Side-chain swaps in a nanobody against a Shewanella adhesin domain

The target was an auto-transporter adhesin head GIN domain-containing protein from Shewanella, and the sequence used may represent just one of its domains. The binder was a 113-residue nanobody.

Target sequence: MYQVFRSFCALASVILPLQLAFAADNNIRLVQSDLELELGCIKSTQALSIALTLPKVFALSQDRSSLIIQNNNHVVAKLSGEASIRKFTGEANVDWLQSLTEIENAELTLEAISFRTGNTAISQFNLEKHKNNLSTFSASCKL

Starting nanobody: QVQLQESGGGLVQPGGSLRLSCAASGTIVRSSNMGWYRQAPGKERELVASITTLSNIVYAESVEGRFTISRDNVKNTLYLQMNSLKPEDTAMYYCRDIDTDSWGQGTQVTVSS

Predicted complex (target, then binder):
């Protein structure tokens, strides 16, 4: 379980998430209820910027933060990043996204934690309903 | 009403160990997002470790690898095992039920030669 997570974290040590958001070659935005997911990629590096807006305020401004993703009570990803108010931002790579889209019938639980406040926000994301869009996006980032 | 009582603090030499306990009533530790926080003199209170109802654990970078958060469902108690203590770990340590924003009175940890 965590082995896939650790592989993606090695690429997340590339420390330019703000530059990724400004320099992305492709972007996608998915909305589900009060949850909003934005992804951007840079084709040459396969870097992936992630912005997740959760339904509850949990952070102040530019707090260190962690995002935990579970499927069927199993952790499938953990990302480090920053948080402000309701928004988590982090970095991964296109292979990380691709491995998520391979999970069958996934209903993901997303939980973000602010290290400054200790507060959390949690929501559900129906990956299966967005799988085709996410797969098309990740493929476009590899071209 | 949630009541939290910390214990286990004290004076310890650098490199030593302490185990903090937080006995809870009015809440179920297993069913709450729980955390340990600390505040040193003149500093803001900071998160040390937390454990969620999903059993996801987060540590402050300064304590990762040295501190371990856990809970005992039978005793309804949250623990913080602190190993390899350093002078910069000196602080008042607080237990918090994150869901209700309830705090204990704190227990002092002093690391000094």

The site was a surface of beta strands, mixing hydrophobic residues such as Ile68 and Ile113 with polar ones such as Gln70 and Glu111, together with a loop from Phe115 to Thr117. The nanobody, numbered sequentially here and not by an antibody scheme, approached it with CDR2, CDR3 and part of its framework.

All structures and binding changes were computed, and none was measured at the bench. Each mutant was made from, and compared with, the best design so far, called the template.

1. The first mutant had histidine in place of Ser32, a CDR1 residue with no steady hold on the target. Following this swap, the complex showed impaired predicted binding, and the template was kept. The mutant could not be placed reliably on the target. No lost contact at this position explained the result, though the bulky ring may have disturbed the nanobody's own loop.

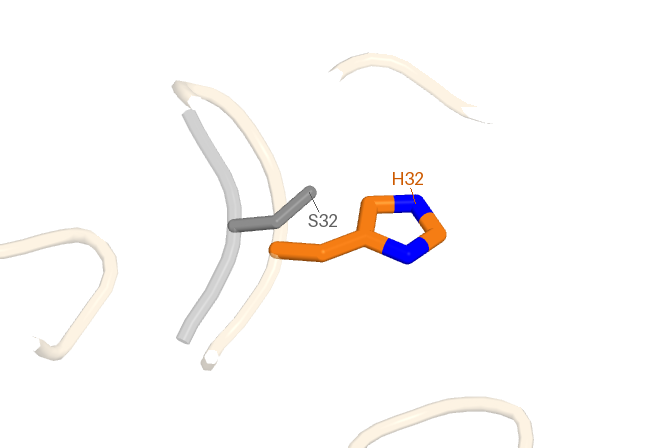
Histidine in place of Ser32, with the old side chain gray and the new one orange; target residues, blue in these close-ups, are too distant to appear. Dashes in these pictures mark polar contacts in a single prediction; the text goes by what most predictions agree on, which may be fewer bonds.

2. Glutamine was put in place of Asn56, a CDR2 residue that lay against the target's Ile68 and hydrogen-bonded to its Gln70. When this swap entered the template, predicted binding declined, and no dependable binding mode emerged. Glutamine carries the same amide one carbon farther out, so the site may have required asparagine's shorter reach. Asn56 stayed.

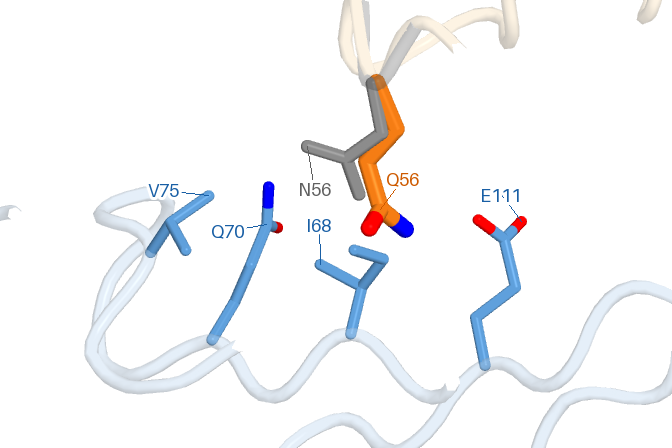
Glutamine in place of Asn56, laid onto the template's pose, near target Ile68, Gln70, Val75 and Glu111.

3. The next mutant had glycine in place of Asn56, again the partner of the target's Ile68 and Gln70. If this swap were made, binding would probably be compromised, so it was set aside. The pose was again uncertain. Glycine offers neither an amide nor a packing surface, and it may also have loosened the loop.

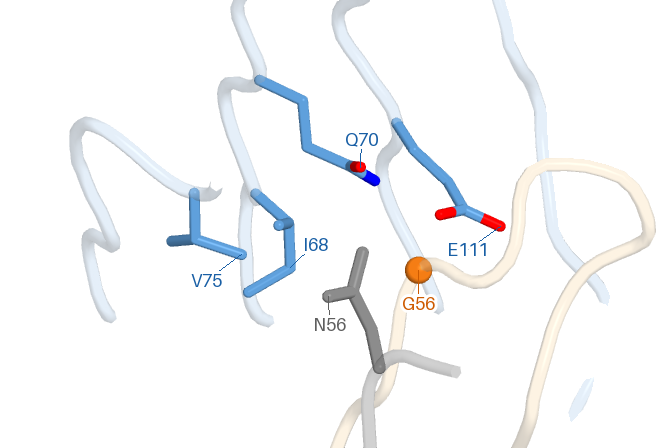
Glycine in place of Asn56, with target Ile68, Gln70, Val75 and Glu111.

4. Aspartate was put in place of Thr52, a CDR2 residue resting against the target's Glu111. Following the swap, the modelled complex showed impaired binding, and threonine was retained. No trustworthy arrangement of the two proteins was found. A likely cause was repulsion between the new carboxylate and that of Glu111.

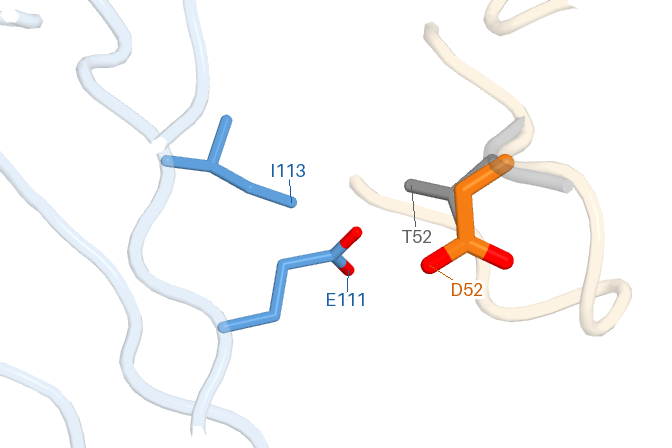
Aspartate in place of Thr52, laid onto the template's pose, near target Glu111 and Ile113.

5. This mutant combined aspartate in place of Thr52, the neighbor of the target's Glu111, with threonine in place of Arg96. That CDR3 arginine hydrogen-bonded to the target's Asn119 and to the backbone of its Thr117. When both swaps were introduced, predicted binding declined and the pose was unresolved; neither was kept. Threonine was probably too short to make arginine's bonds, but the aspartate had been harmful alone, so the cost of losing Arg96 could not be separated out.

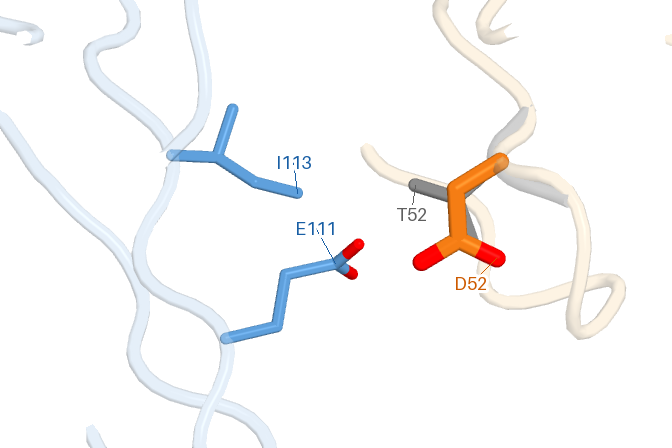
Aspartate in place of Thr52 in the double mutant, laid onto the template's pose, near target Glu111 and Ile113.

6. Threonine was put in place of Ser32, which had no lasting contact with the target. If this swap were made, binding would probably be improved, and the mutant became the template. Thr32 also stayed clear of the target, but CDR2 shifted. The backbones of Thr53 and Leu54 gained hydrogen bonds to the target's Glu111, Thr53 settled against its Ile122, and Leu54 stopped packing against its Gln70. The benefit seemed indirect: a small branched side chain may have supported the loops in a way that histidine could not.

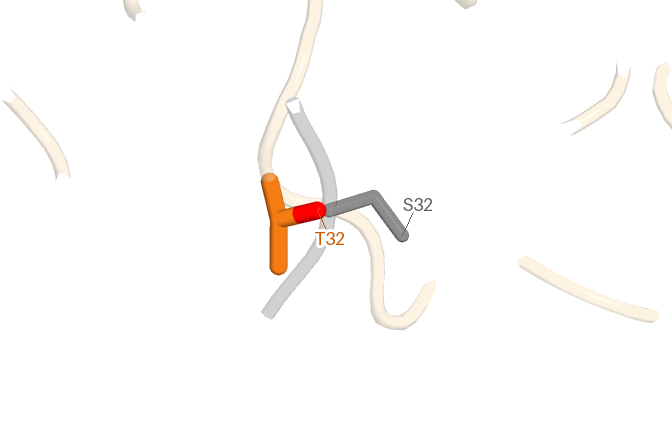
Threonine in place of Ser32, with no target residue near enough to draw.

7. Aspartate was put in place of Thr53, which now bonded through its backbone to the target's Glu111 and leaned on its Ile122. Following this swap, the complex showed impaired predicted binding, and the template stood. Asp53 only grazed the target's Glu111, Thr120 and Ile122. A negative charge was probably ill suited to a spot between an acid and a hydrophobic side chain.

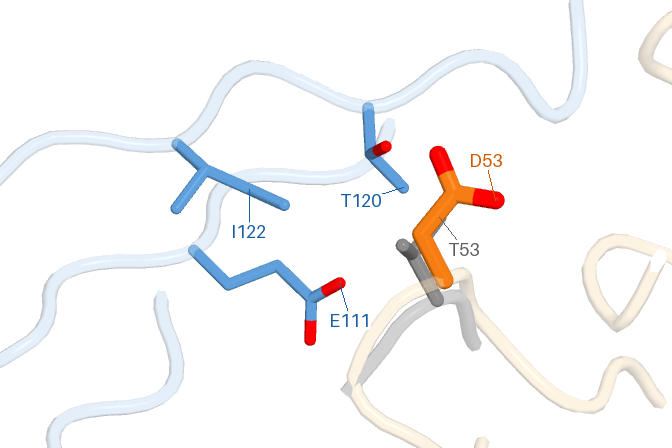
Aspartate in place of Thr53, with target Glu111, Thr120 and Ile122.

8. Two swaps came together: asparagine in place of Thr52 and tyrosine in place of Asn56. In the template, both old residues hydrogen-bonded to the target's Glu111, and Asn56 also held its Gln70 and Ile68. When the pair was introduced, predicted binding declined sharply, and both were discarded. No reliable pose remained. The altered shapes may have broken up the polar network around Glu111, though neither swap could be blamed individually.

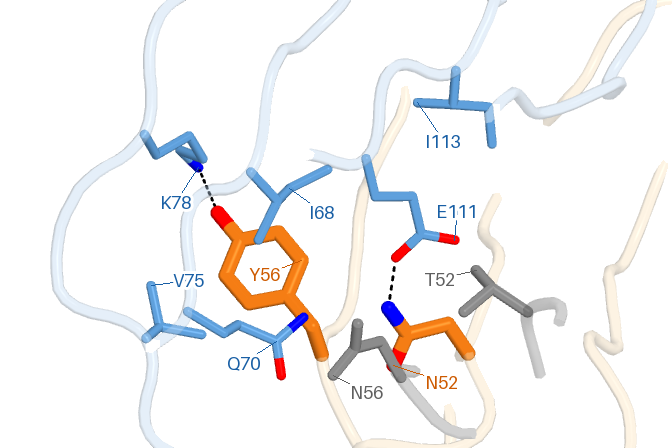
Asparagine in place of Thr52 and tyrosine in place of Asn56, with target Ile68, Gln70, Val75, Lys78, Glu111 and Ile113.

9. Tryptophan was put in place of Thr53, the residue touching the target's Glu111 and Ile122. If this swap were made, binding would probably be severely compromised, so Thr53 remained. The mutant found no convincing position on the target. The indole was presumably too large; taken with the aspartate result, this suggested a need for a small, uncharged residue.

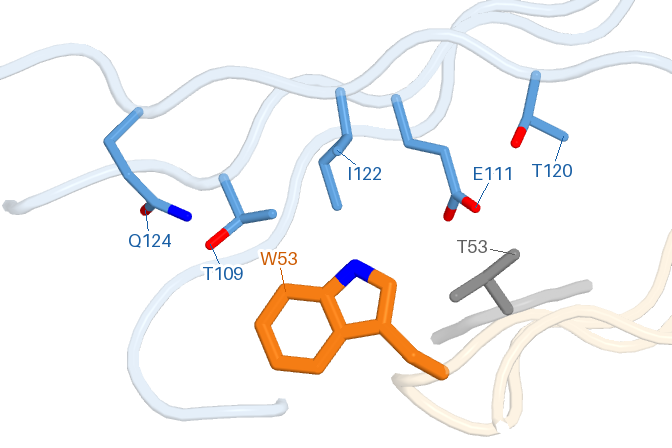
Tryptophan in place of Thr53, with target Thr109, Glu111, Thr120, Ile122 and Gln124.

10. Serine was put in place of Arg30, a CDR1 residue without a stable target contact. Following this swap, the complex showed greatly impaired predicted binding and no well-defined pose, and arginine was kept. The contacts offered no explanation, though Arg30 may have helped to shape the loop.

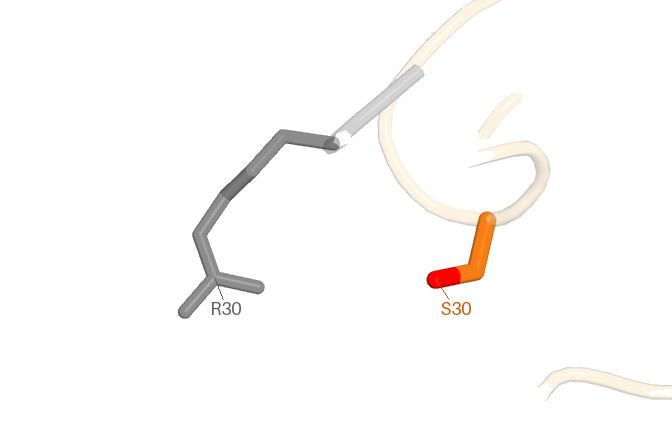
Serine in place of Arg30, laid onto the template's pose, with no target residue close enough to show.

11. Serine was put in place of Ile98, a CDR3 residue that packed against the target's Gly118. When this swap entered the template, predicted binding improved, and the mutant became the new template. Ser98 hardly reached Gly118, so no added contact accounted for the gain. A smaller side chain may have let the neighboring surfaces sit together more easily.

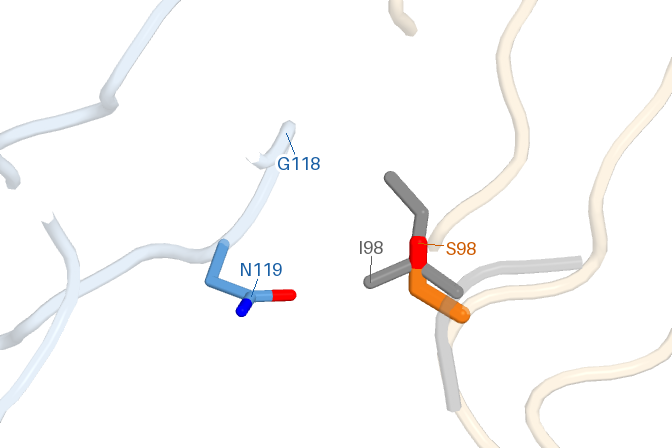
Serine in place of Ile98, with target Gly118 and Asn119.

12. Isoleucine was put in place of Thr52, which hydrogen-bonded to the target's Glu111 and packed against both that residue and Thr120. If this swap were made, binding would probably be compromised, and it was not adopted. Ile52 still touched Glu111 but could not hydrogen-bond to it. Although Thr53 gained a bond there, Leu54 lost its packing with the target's Glu111 and Ile122, and Asn56 with its Ile68. Threonine's compact, neutral hydroxyl apparently helped to seat the whole loop.

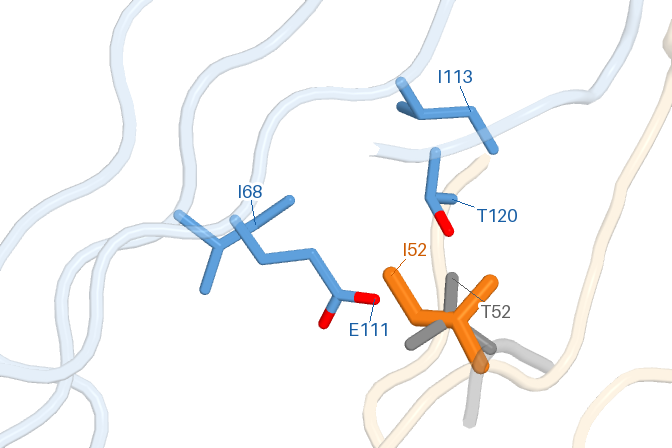
Isoleucine in place of Thr52, with target Ile68, Glu111, Ile113 and Thr120.

13. Phenylalanine was put in place of Leu54, which packed against the target's Glu111 and Ile122 while its backbone bonded to the target's Gln70. Following the swap, the modelled complex showed greatly impaired binding, and the template was unchanged. Phe54 lay against the target's Thr109 and Ile122, without the Gln70 bond or the Glu111 contact. The ring had probably pushed this part of CDR2 out of position.

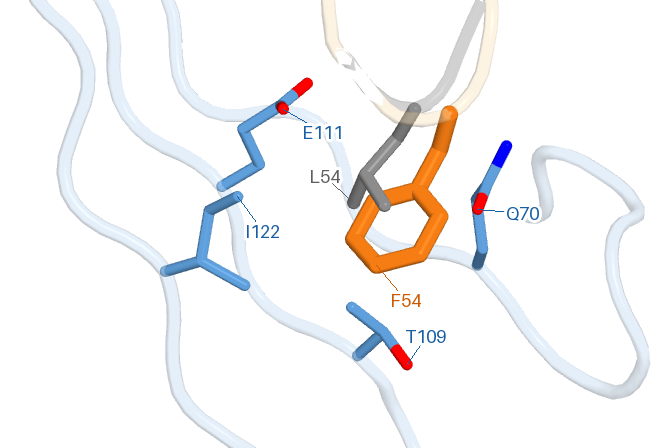
Phenylalanine in place of Leu54, with target Gln70, Thr109, Glu111 and Ile122.

14. Valine was put in place of Ile57, a CDR2 residue that only brushed the target's Lys78. When this swap was introduced, predicted binding held roughly steady, and the template kept its isoleucine. Val57 made the same glancing contact, suggesting that the missing carbon had contributed little.

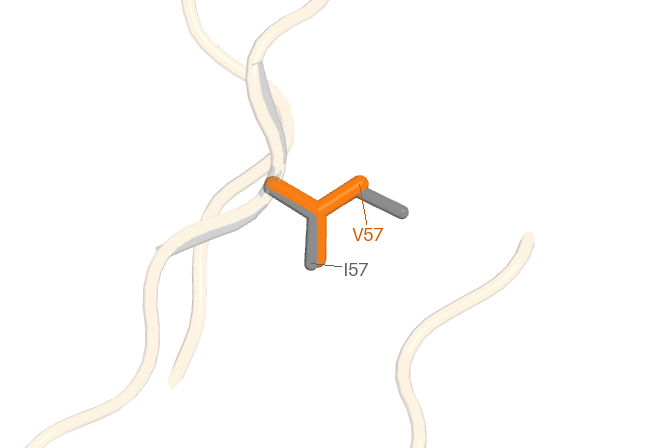
Valine in place of Ile57, with no target residue within drawing range.

15. Phenylalanine was put in place of Val58, a CDR2 residue resting on the target's Ile68, Ile113 and Phe115. If this swap were made, binding would probably be improved, and the mutant took over as template. Phe58 kept those contacts and extended to the target's Ser66 and Glu111, while the nanobody's Asn33 gained a hydrogen bond to the target's Thr120. The ring seemed to cover a hydrophobic patch that valine had only partly filled.

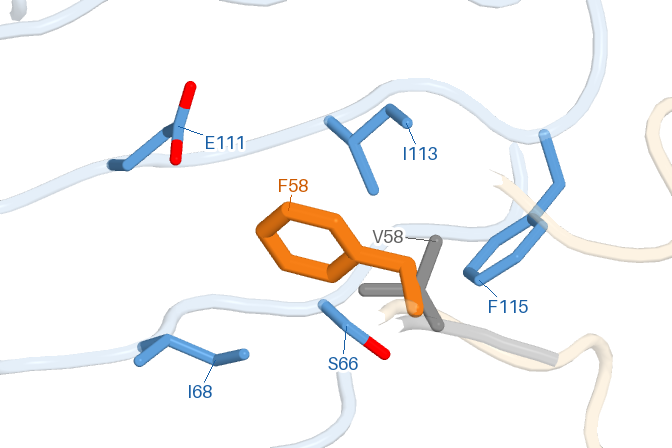
Phenylalanine in place of Val58, with target Ser66, Ile68, Glu111, Ile113 and Phe115.

16. This mutant had isoleucine in place of Leu54 and proline in place of Ser98. Leu54 contacted the target's Gln70, Glu111 and Ile122, whereas Ser98 skimmed its Gly118 and Asn119. Following both swaps, the complex showed improved predicted binding, and both passed into the template. Ile54 preserved leucine's packing and backbone bond, and Pro98 scarcely touched Asn119. Either residue might have stiffened its loop, but the contacts did not explain the gain, and neither swap was tested alone.

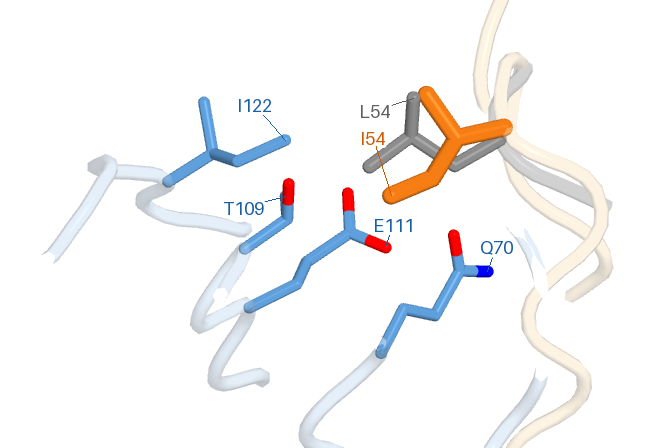
Isoleucine in place of Leu54, with target Gln70, Thr109, Glu111 and Ile122.

17. Valine in place of Ile57 was combined with tyrosine in place of Phe58. Ile57 lightly touched the target's Ile68 and Lys78, and Phe58 covered its Ser66, Ile68, Glu111, Ile113 and Phe115. When both were introduced, predicted binding declined, and the template was retained. Val57 just brushed Ile68, while Tyr58 kept the ring's packing and added hydrogen bonds to the side chain and backbone of Glu111. Since valine had been neutral in an earlier template, tyrosine was the likelier cause, though unproven. Its new bonds may not have repaid the cost of burying a hydroxyl.

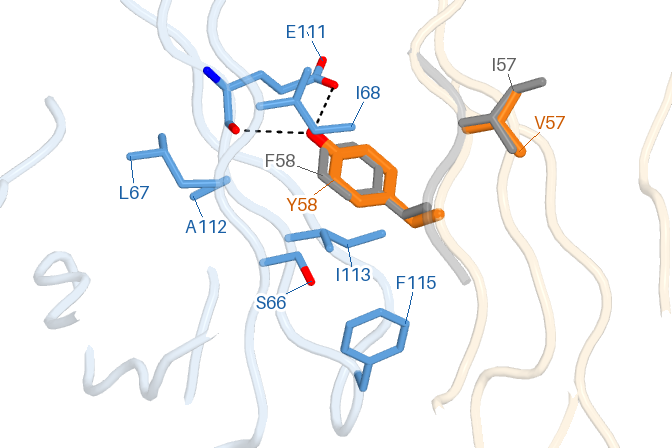
Valine in place of Ile57 and tyrosine in place of Phe58, with target Ser66, Leu67, Ile68, Glu111, Ala112, Ile113 and Phe115.

The best design overall was mutant 16, which differed from the start in carrying Thr32, Ile54, Phe58 and Pro98. Its interface was modelled with confidence, and its predicted binding was far better than that of the starting nanobody.

Final nanobody: QVQLQESGGGLVQPGGSLRLSCAASGTIVRSTNMGWYRQAPGKERELVASITTISNIFYAESVEGRFTISRDNVKNTLYLQMNSLKPEDTAMYYCRDPDTDSWGQGTQVTVSS

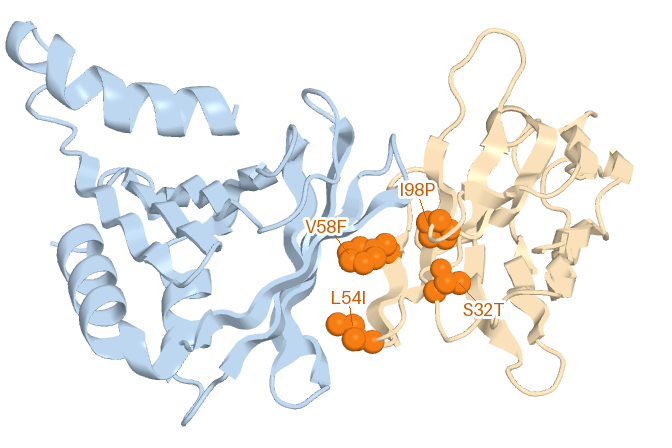
The whole final complex, with the target pale blue, the binder pale orange and the side chains that differ from the start as orange spheres.

The predictions favored a binder whose CDR2 fitted closely around the target's Glu111 and Gln70. That meant a small hydroxyl-bearing residue at 52, a small neutral one at 53, a branched aliphatic one at 54 to meet the target's Ile122, and a short amide at 56. Beside this polar network, they favored phenylalanine at 58 over the target's Ile68, Ile113 and Phe115. The nanobody's Tyr37, Leu47 and Ala60 packed around the target's Phe115 and Gly118, while its Asn33 and Arg96 bonded to the target's Thr120 and Thr117, although none of these was tested singly. Away from the main contacts, the predictions favored arginine at 30, threonine at 32 and a residue smaller than isoleucine at 98. They disfavored acids near the target's Glu111, large rings at binder positions 32, 53 and 54, lengthening or removing the side chain at 56, and probably a hydroxyl on the ring at 58.